# A nanobody against a Thermoprotei Mrr domain protein

The target is a type IV restriction endonuclease Mrr domain-containing protein from Thermoprotei.

Target sequence, possibly a single domain: MVWTWTARKIAKLIRENGVLGKIASLYVASGHAVTLNVKVGEHRVDIVASKDNVKYAIKTHLTSNPVTPKEVEEIANASSKFNAKPTLLIYGSAKIPEETLSKAKELGVKLKRVRKITLTPH

Starting nanobody, numbered sequentially along the chain: QVQLVESGGGSVQAGGSLRLSCAASGNTFKTIEMGWFRQGPGKEREGVASISTGDGSTYYTDSVKGRFTISQDNAKNTIYLQMNSLKPEDTAMYFCAGLFLYDYDDGELELLFYWGRGTQVTVSS

Computed backbone of the complex, before any changes:
Amino acid sequence: MVWTWTARKIAKLIRENGVLGKIASLYVASGHAVTLNVKVGEHRVDIVASKDNVKYAIKTHLTSNPVTPKEVEEIANASSKFNAKPTLLIYGSAKIPEETLSKAKELGVKLKRVRKITLTPH
Amino acid sequence: QVQLVESGGGSVQAGGSLRLSCAASGNTFKTIEMGWFRQGPGKEREGVASISTGDGSTYYTDSVKGRFTISQDNAKNTIYLQMNSLKPEDTAMYFCAGLFLYDYDDGELELLFYWGRGTQVTVSS
């Protein structure tokens, strides 16, 4: 099957990286360059996305466990190391306790929920 | 549902021109990228040209650079392929294809890959 340039990038991301690839594909679709599984000092960032000279550091929450303040702290710390905007992306329906919301506001971490990404070939 | 409607195919003598159009209907989606593919007799399907709705970036396969131009009408989710200086080797079924994003209200997202039915382009010597 022959793909367009963007569709080829997205197909490769998903084939090679599963759910992380699906999440990264949203950033590619909105015009970002992405790099996966980036190590920054002692930290690991799941996705680094860049567009218009702005960098985003994305940590993903993929389990059904409640989202923790520690996860918020981790991405805030990692993103500060290279001047990226921190995002904690919750994939699915995990609860976000009030203490986690408060920590995200305190540290300037964006919380973003994506419940499901479906890929439908027609 | 997204539907791709192609038009503008036909027969032309070598050196002639044709203009293909492809409209994406369905209107509850965001268009990410659209483009043209072709398949000639006994050949594999190949990408011809594509355009991204974000920054308008274009891609062309080498054999059509300088002769074909892809463009878009953002208001109508329509792309065009202007084909000039046509050669017999351009003879093929031309397919419109697109990548779309549908955003449900509840946080569900769907990436959609659609193909048109194709339109025949025949270039005689």

None of these binders has been made or assayed; all structures and outcomes are predictions.

## CDR3 and CDR2 across the target's helices and strands

The first step is L99M+L112Y, both in CDR3. Leu99 rests against the target's helical Thr6 and Ala7, and Leu112 against its strand residue Thr120. The variant ranks far lower than the starting design, which remains the parent. It cannot be placed reliably on the target, so there are no contacts to tell us which mutation is responsible.

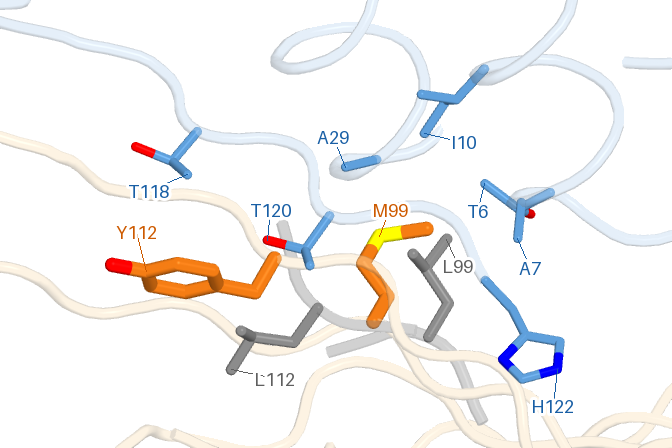
L99M+L112Y near target Thr6, Ala7 and Thr120, with old side chains in gray, new ones in orange and target residues in blue. Each close-up shows one of several predicted models, with close polar atoms joined by dashes; only those that persist from model to model count as bonds in the text.

Next comes S50G+G107W. Ser50 in CDR2 touches target Thr4, while Gly107 in CDR3 hydrogen-bonds to target Arg115, backbone to backbone. Predicted binding is much worse, and the binding mode becomes uncertain. Tryptophan may resist a backbone shape that glycine adopts easily, though losing the serine could also matter.

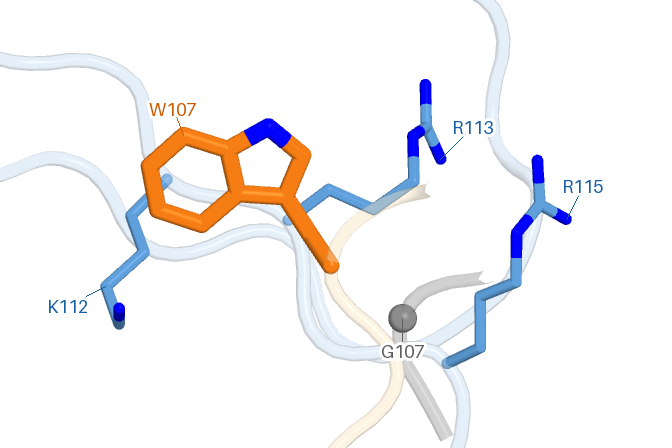
G107W beside target Lys112, Arg113 and Arg115.

G107E+F113H changes the same glycine along with CDR3's Phe113, which lies against target Trp3, Ala7 and Leu119 and pairs its backbone with Thr120 and His122. This step ranks far below the parent, with no dependable complex. Histidine is smaller and more polar than phenylalanine and may suit that greasy patch poorly, but its effect is not isolated.

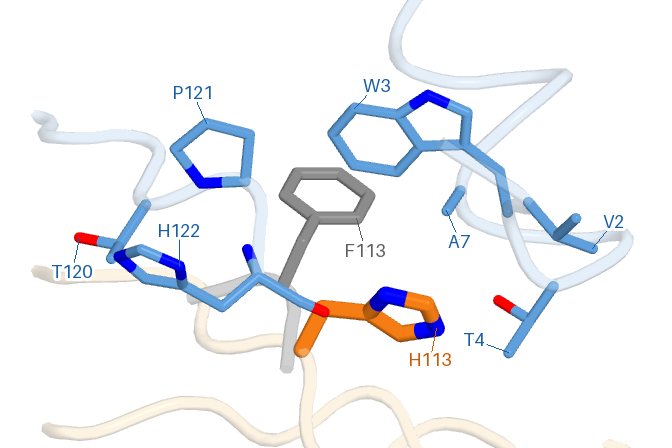
F113H among target Trp3, Ala7, Thr120 and His122.

D106E+F113H combines that histidine with a mutation at the binder's Asp106, which makes a backbone hydrogen bond with target Arg115. The pair is predicted to bind worse, again without a settled placement. The shared histidine is a reasonable suspect, and the milder drop suggests that glutamate is easier to accommodate at 106 than at 107.

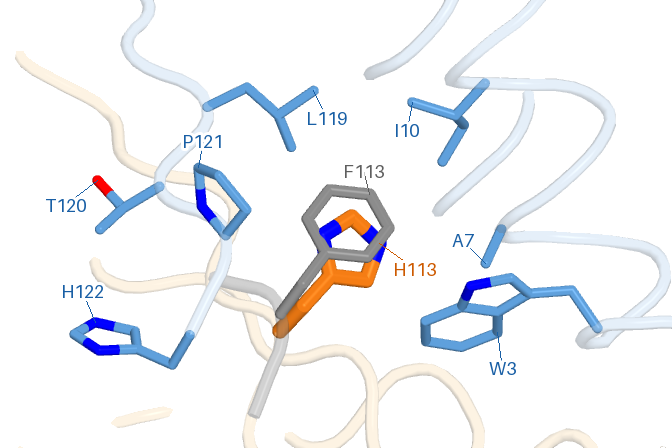
F113H with target Trp3, Ala7, Ile10 and Leu119.

E110H+F113V replaces the Phe113 ring together with the binder's Glu110, which lies across target Thr118 and Thr120 and hydrogen-bonds to the latter. It ranks much lower, and its contacts cannot be read with confidence. Valine may be too short to stand in for the ring, or the loss of the glutamate may contribute.

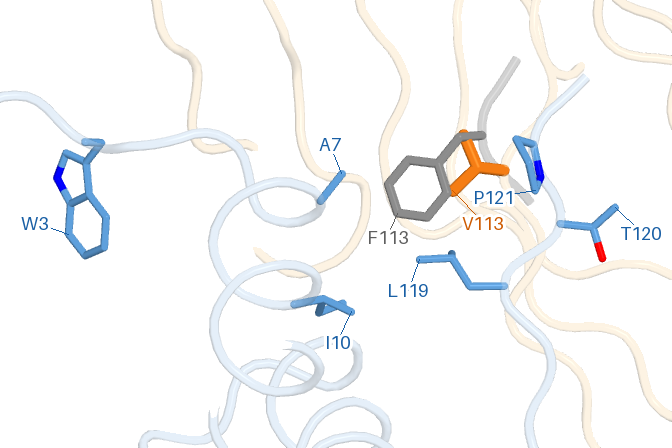
F113V facing target Trp3, Ala7 and Leu119.

## The Leu26 helix and the neighbouring strand

L101F enlarges a CDR3 leucine that only grazes target Leu26. The ranking is essentially unchanged, and the parent is kept. The ring does reach Leu26, and the binder shifts: its Asp103 forms a salt bridge with target Lys112, and its Tyr104 meets Arg115. However, its Lys30 approaches the like-charged target Lys51, its Glu33 loses part of its hold on Thr6, and its Phe37 leaves Val2. The gains and losses plausibly cancel.

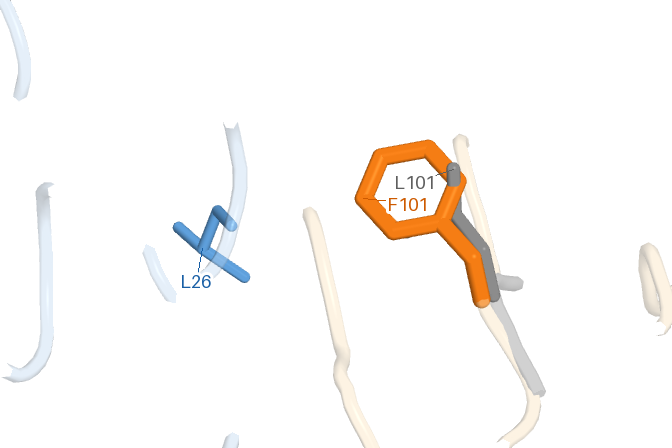
L101F at target Leu26, with the old binder superimposed on the new pose.

In E108N+F113E, the binder's Glu108, which leans on target Lys116, becomes neutral, while Phe113, beside target Trp3, Ala7 and Leu119, becomes acidic. The variant is predicted to bind far worse, and no trustworthy arrangement emerges. A carboxylate in nonpolar surroundings is probably costly, as removing one near a lysine may be.

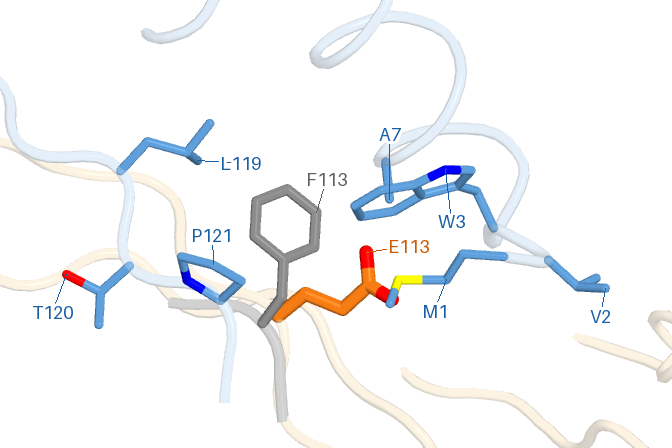
F113E near target Trp3, Ala7 and Leu119, with the variant overlaid on the earlier design's pose.

I32L moves a branch point in the CDR1 side chain that touches target Ala29. This alone ranks far lower and leaves the binder's position unresolved. Since size and hydrophobicity hardly change, isoleucine's β-branched shape may matter, but the contacts do not explain so large a drop.

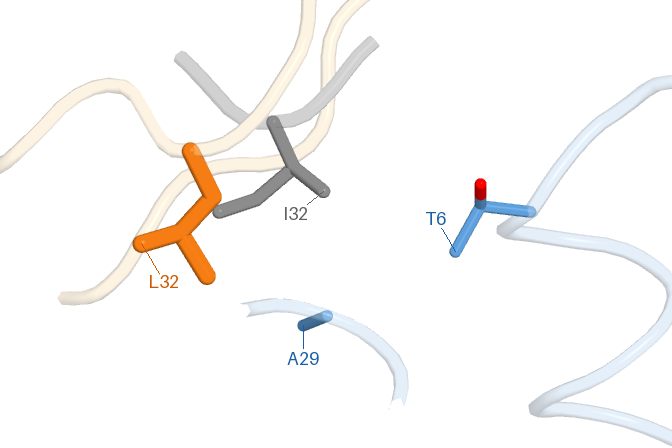
I32L beside target Thr6 and Ala29.

G107W+L109V alters the glycine paired with target Arg115 and the binder's Leu109, whose side chain contacts target Leu26 and Val114 while its backbone pairs with Lys116 and Thr118. The result ranks lower, with no reliable geometry. Valine may fall short of the hydrophobic surface, although the accompanying tryptophan prevents a clean reading.

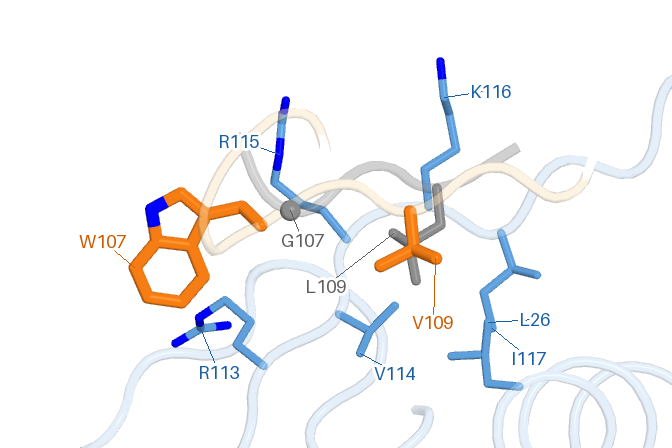
G107W+L109V along target Leu26, Val114, Arg115 and Lys116.

E108D shortens the binder's acidic side chain lying against target Lys116. Predicted binding is worse, and the complex is poorly defined. The charge is conserved, so reach or backbone preference probably matters; aspartate is generally a poor strand former.

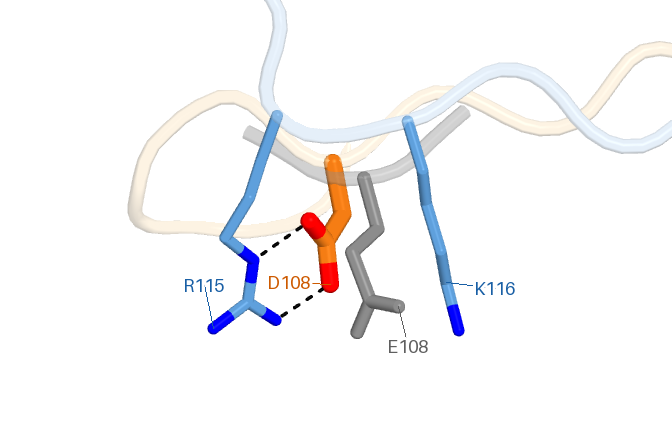
E108D next to target Arg115 and Lys116.

E108Y+E110T replaces the binder glutamates that contact target Lys116 and the Thr118–Thr120 stretch, respectively. This step ranks about level with the parent and is not carried forward. Tyr108 lies against both target Arg115 and Lys116, whereas Thr110 merely brushes Thr118 and lacks the bond to Thr120. The binder's Ser50 also leaves target Thr4. One mutation may offset the other, but neither negative charge appears indispensable.

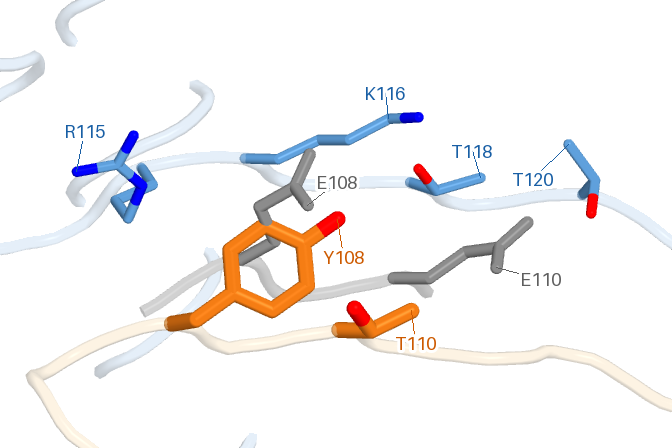
E108Y+E110T over target Arg115, Lys116, Thr118 and Thr120.

L109Y puts an aromatic ring where the binder's leucine meets target Leu26 and Val114. It is predicted to bind better and becomes the parent. Tyr109 keeps those contacts and the backbone pairing with target Lys116 and Thr118, and adds a hydrogen bond to Lys112. The binder's Gly107 also gains a backbone bond to Lys116. Tyrosine likely suits this site because its ring covers the nonpolar surface while its hydroxyl reaches the polar rim.

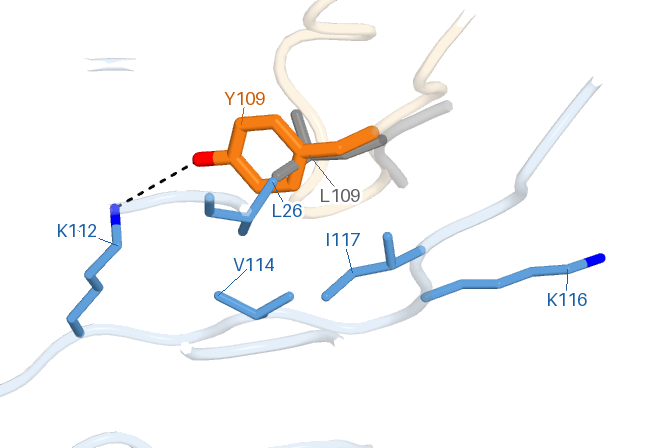
L109Y among target Leu26, Lys112 and Val114.

## The target's termini and the surface around Leu119

F113E now comes alone. In this parent, Phe113 touches target Met1 and Trp3 and pairs its backbone with Thr120. The mutant ranks lower. Glu113 makes backbone bonds to target Thr120 and His122, but the packing against Met1 and Trp3 is gone. Backbone pairing apparently cannot make up for exchanging a nonpolar ring for a charge.

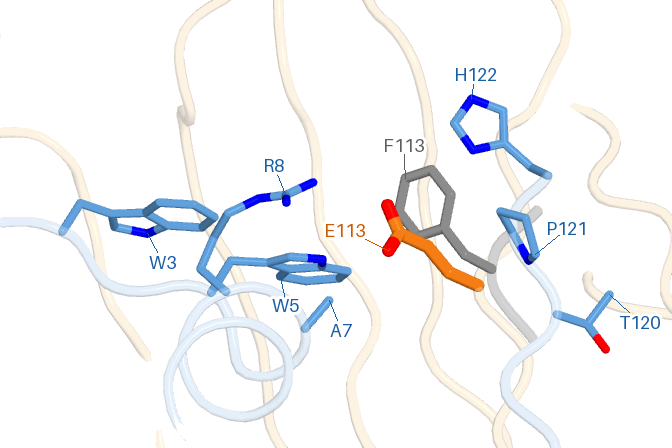
F113E beside target Trp3, Thr120 and His122.

G54N+L111F changes CDR2's Gly54, which has no consistent target contact, and CDR3's Leu111, which touches target Leu119 and pairs its backbone with Thr118 and Thr120. The combination ranks higher, and both mutations join L109Y in the parent.

Phe111 preserves the pairing and reaches a pocket lined by target Ile10, Ser25, Leu26, Ala29, Ile117 and Leu119. Asn54 hydrogen-bonds to the backbone of target Ala29 and rests against Ser30. Elsewhere in the binder, Leu101 settles onto target Leu26, Tyr109 loses its bond to Lys112, and Glu110 leaves Thr118. Filling a largely hydrophobic hollow between helices and strand is an attractive explanation, but the asparagine's share cannot be separated out.

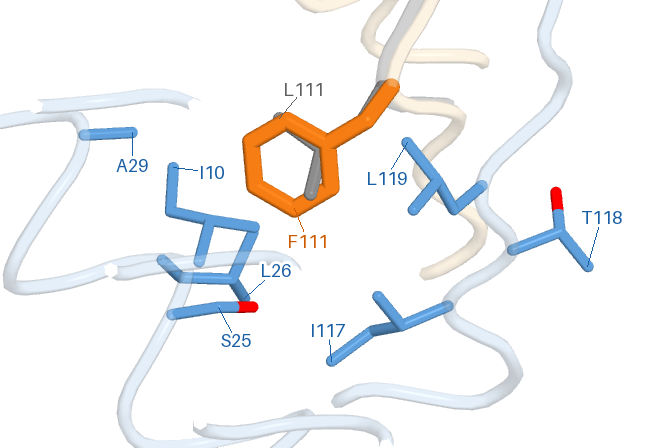
L111F amid target Ile10, Ser25, Leu26, Ala29, Ile117 and Leu119.

F111P+Y114F replaces that pocket-filling ring and removes the hydroxyl from the binder's Tyr114, which sits against target His122. Binding is predicted to be far worse, with no credible placement. Proline is the likelier cause, since it lacks both the ring's reach and the amide hydrogen used in strand pairing, though Y114F is not tested alone.

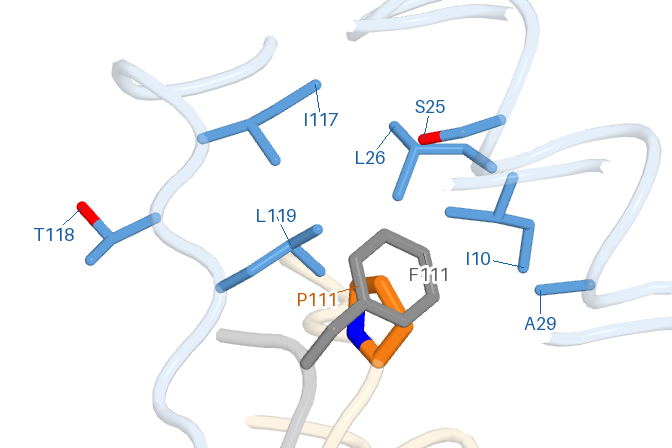
F111P near target Ile10, Leu26, Thr118 and Leu119.

E33T+F111I changes the same ring along with CDR1's Glu33, which nestles against and hydrogen-bonds to target Thr4 and Thr6. The variant ranks far below the parent. Ile111 keeps its backbone pairing, but of the pocket residues it touches only Leu119. Thr33 bonds to target Thr4 and meets Trp3, giving up Thr6. The binder's Asn54 loses its contacts and its Leu99 leaves Thr6, while its Ile32, Phe37 and Ser52 pick up target Ile10, Met1 and Thr4, respectively. The emptier pocket and the lost polar contacts probably outweigh those additions.

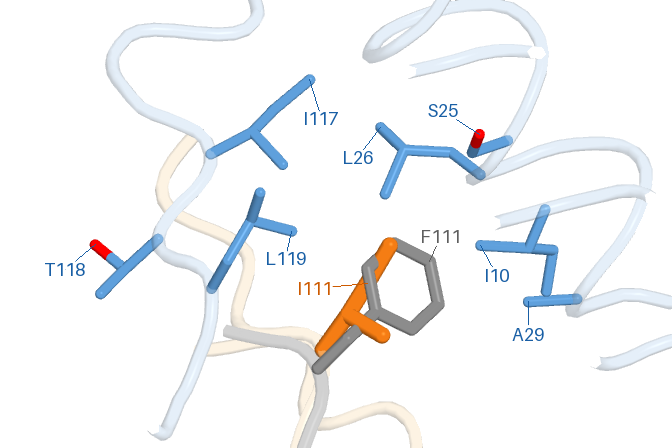
F111I facing target Ile10, Leu26, Ala29 and Leu119.

## The whole interface

The best design is G54N+L109Y+L111F. It ranks far higher than the starting nanobody, and its interface is predicted with moderate confidence.

Final sequence: QVQLVESGGGSVQAGGSLRLSCAASGNTFKTIEMGWFRQGPGKEREGVASISTNDGSTYYTDSVKGRFTISQDNAKNTIYLQMNSLKPEDTAMYFCAGLFLYDYDDGEYEFLFYWGRGTQVTVSS

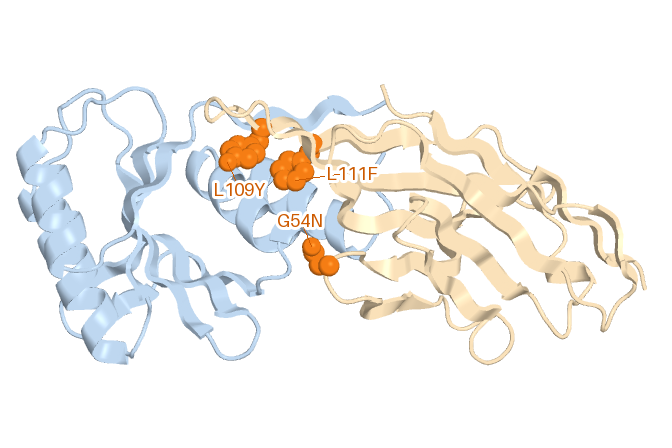
The final complex, with the target in pale blue, the binder in pale orange and the side chains from G54N+L109Y+L111F as orange spheres.

The predictions favor a CDR3 that runs along target Arg115 to His122, pairing its backbone through binder positions 107, 109, 111 and 113. On that scaffold they favor aromatic side chains: tyrosine at 109 over target Leu26 and Val114, and phenylalanine at 111 in the pocket between the helices and Leu119. The latter is supported together with asparagine at 54, which bonds to the backbone of target Ala29.

They also favor keeping the binder's Ile32 against target Ala29 and, less certainly, its Glu33 bonded to Thr4 and Thr6. Phe113 is worth retaining because every variant replacing it ranks lower, although only its backbone contacts persist in the final model. There is some latitude at binder position 101, and at 108 and 110 when changed together.

The clearest things to avoid are leucine at 32, aspartate at 108 and glutamate at 113, each predicted to weaken binding on its own. Paired mutations also caution against replacing Gly107, shrinking the side chains at 109 or 111, or putting proline into the paired strand.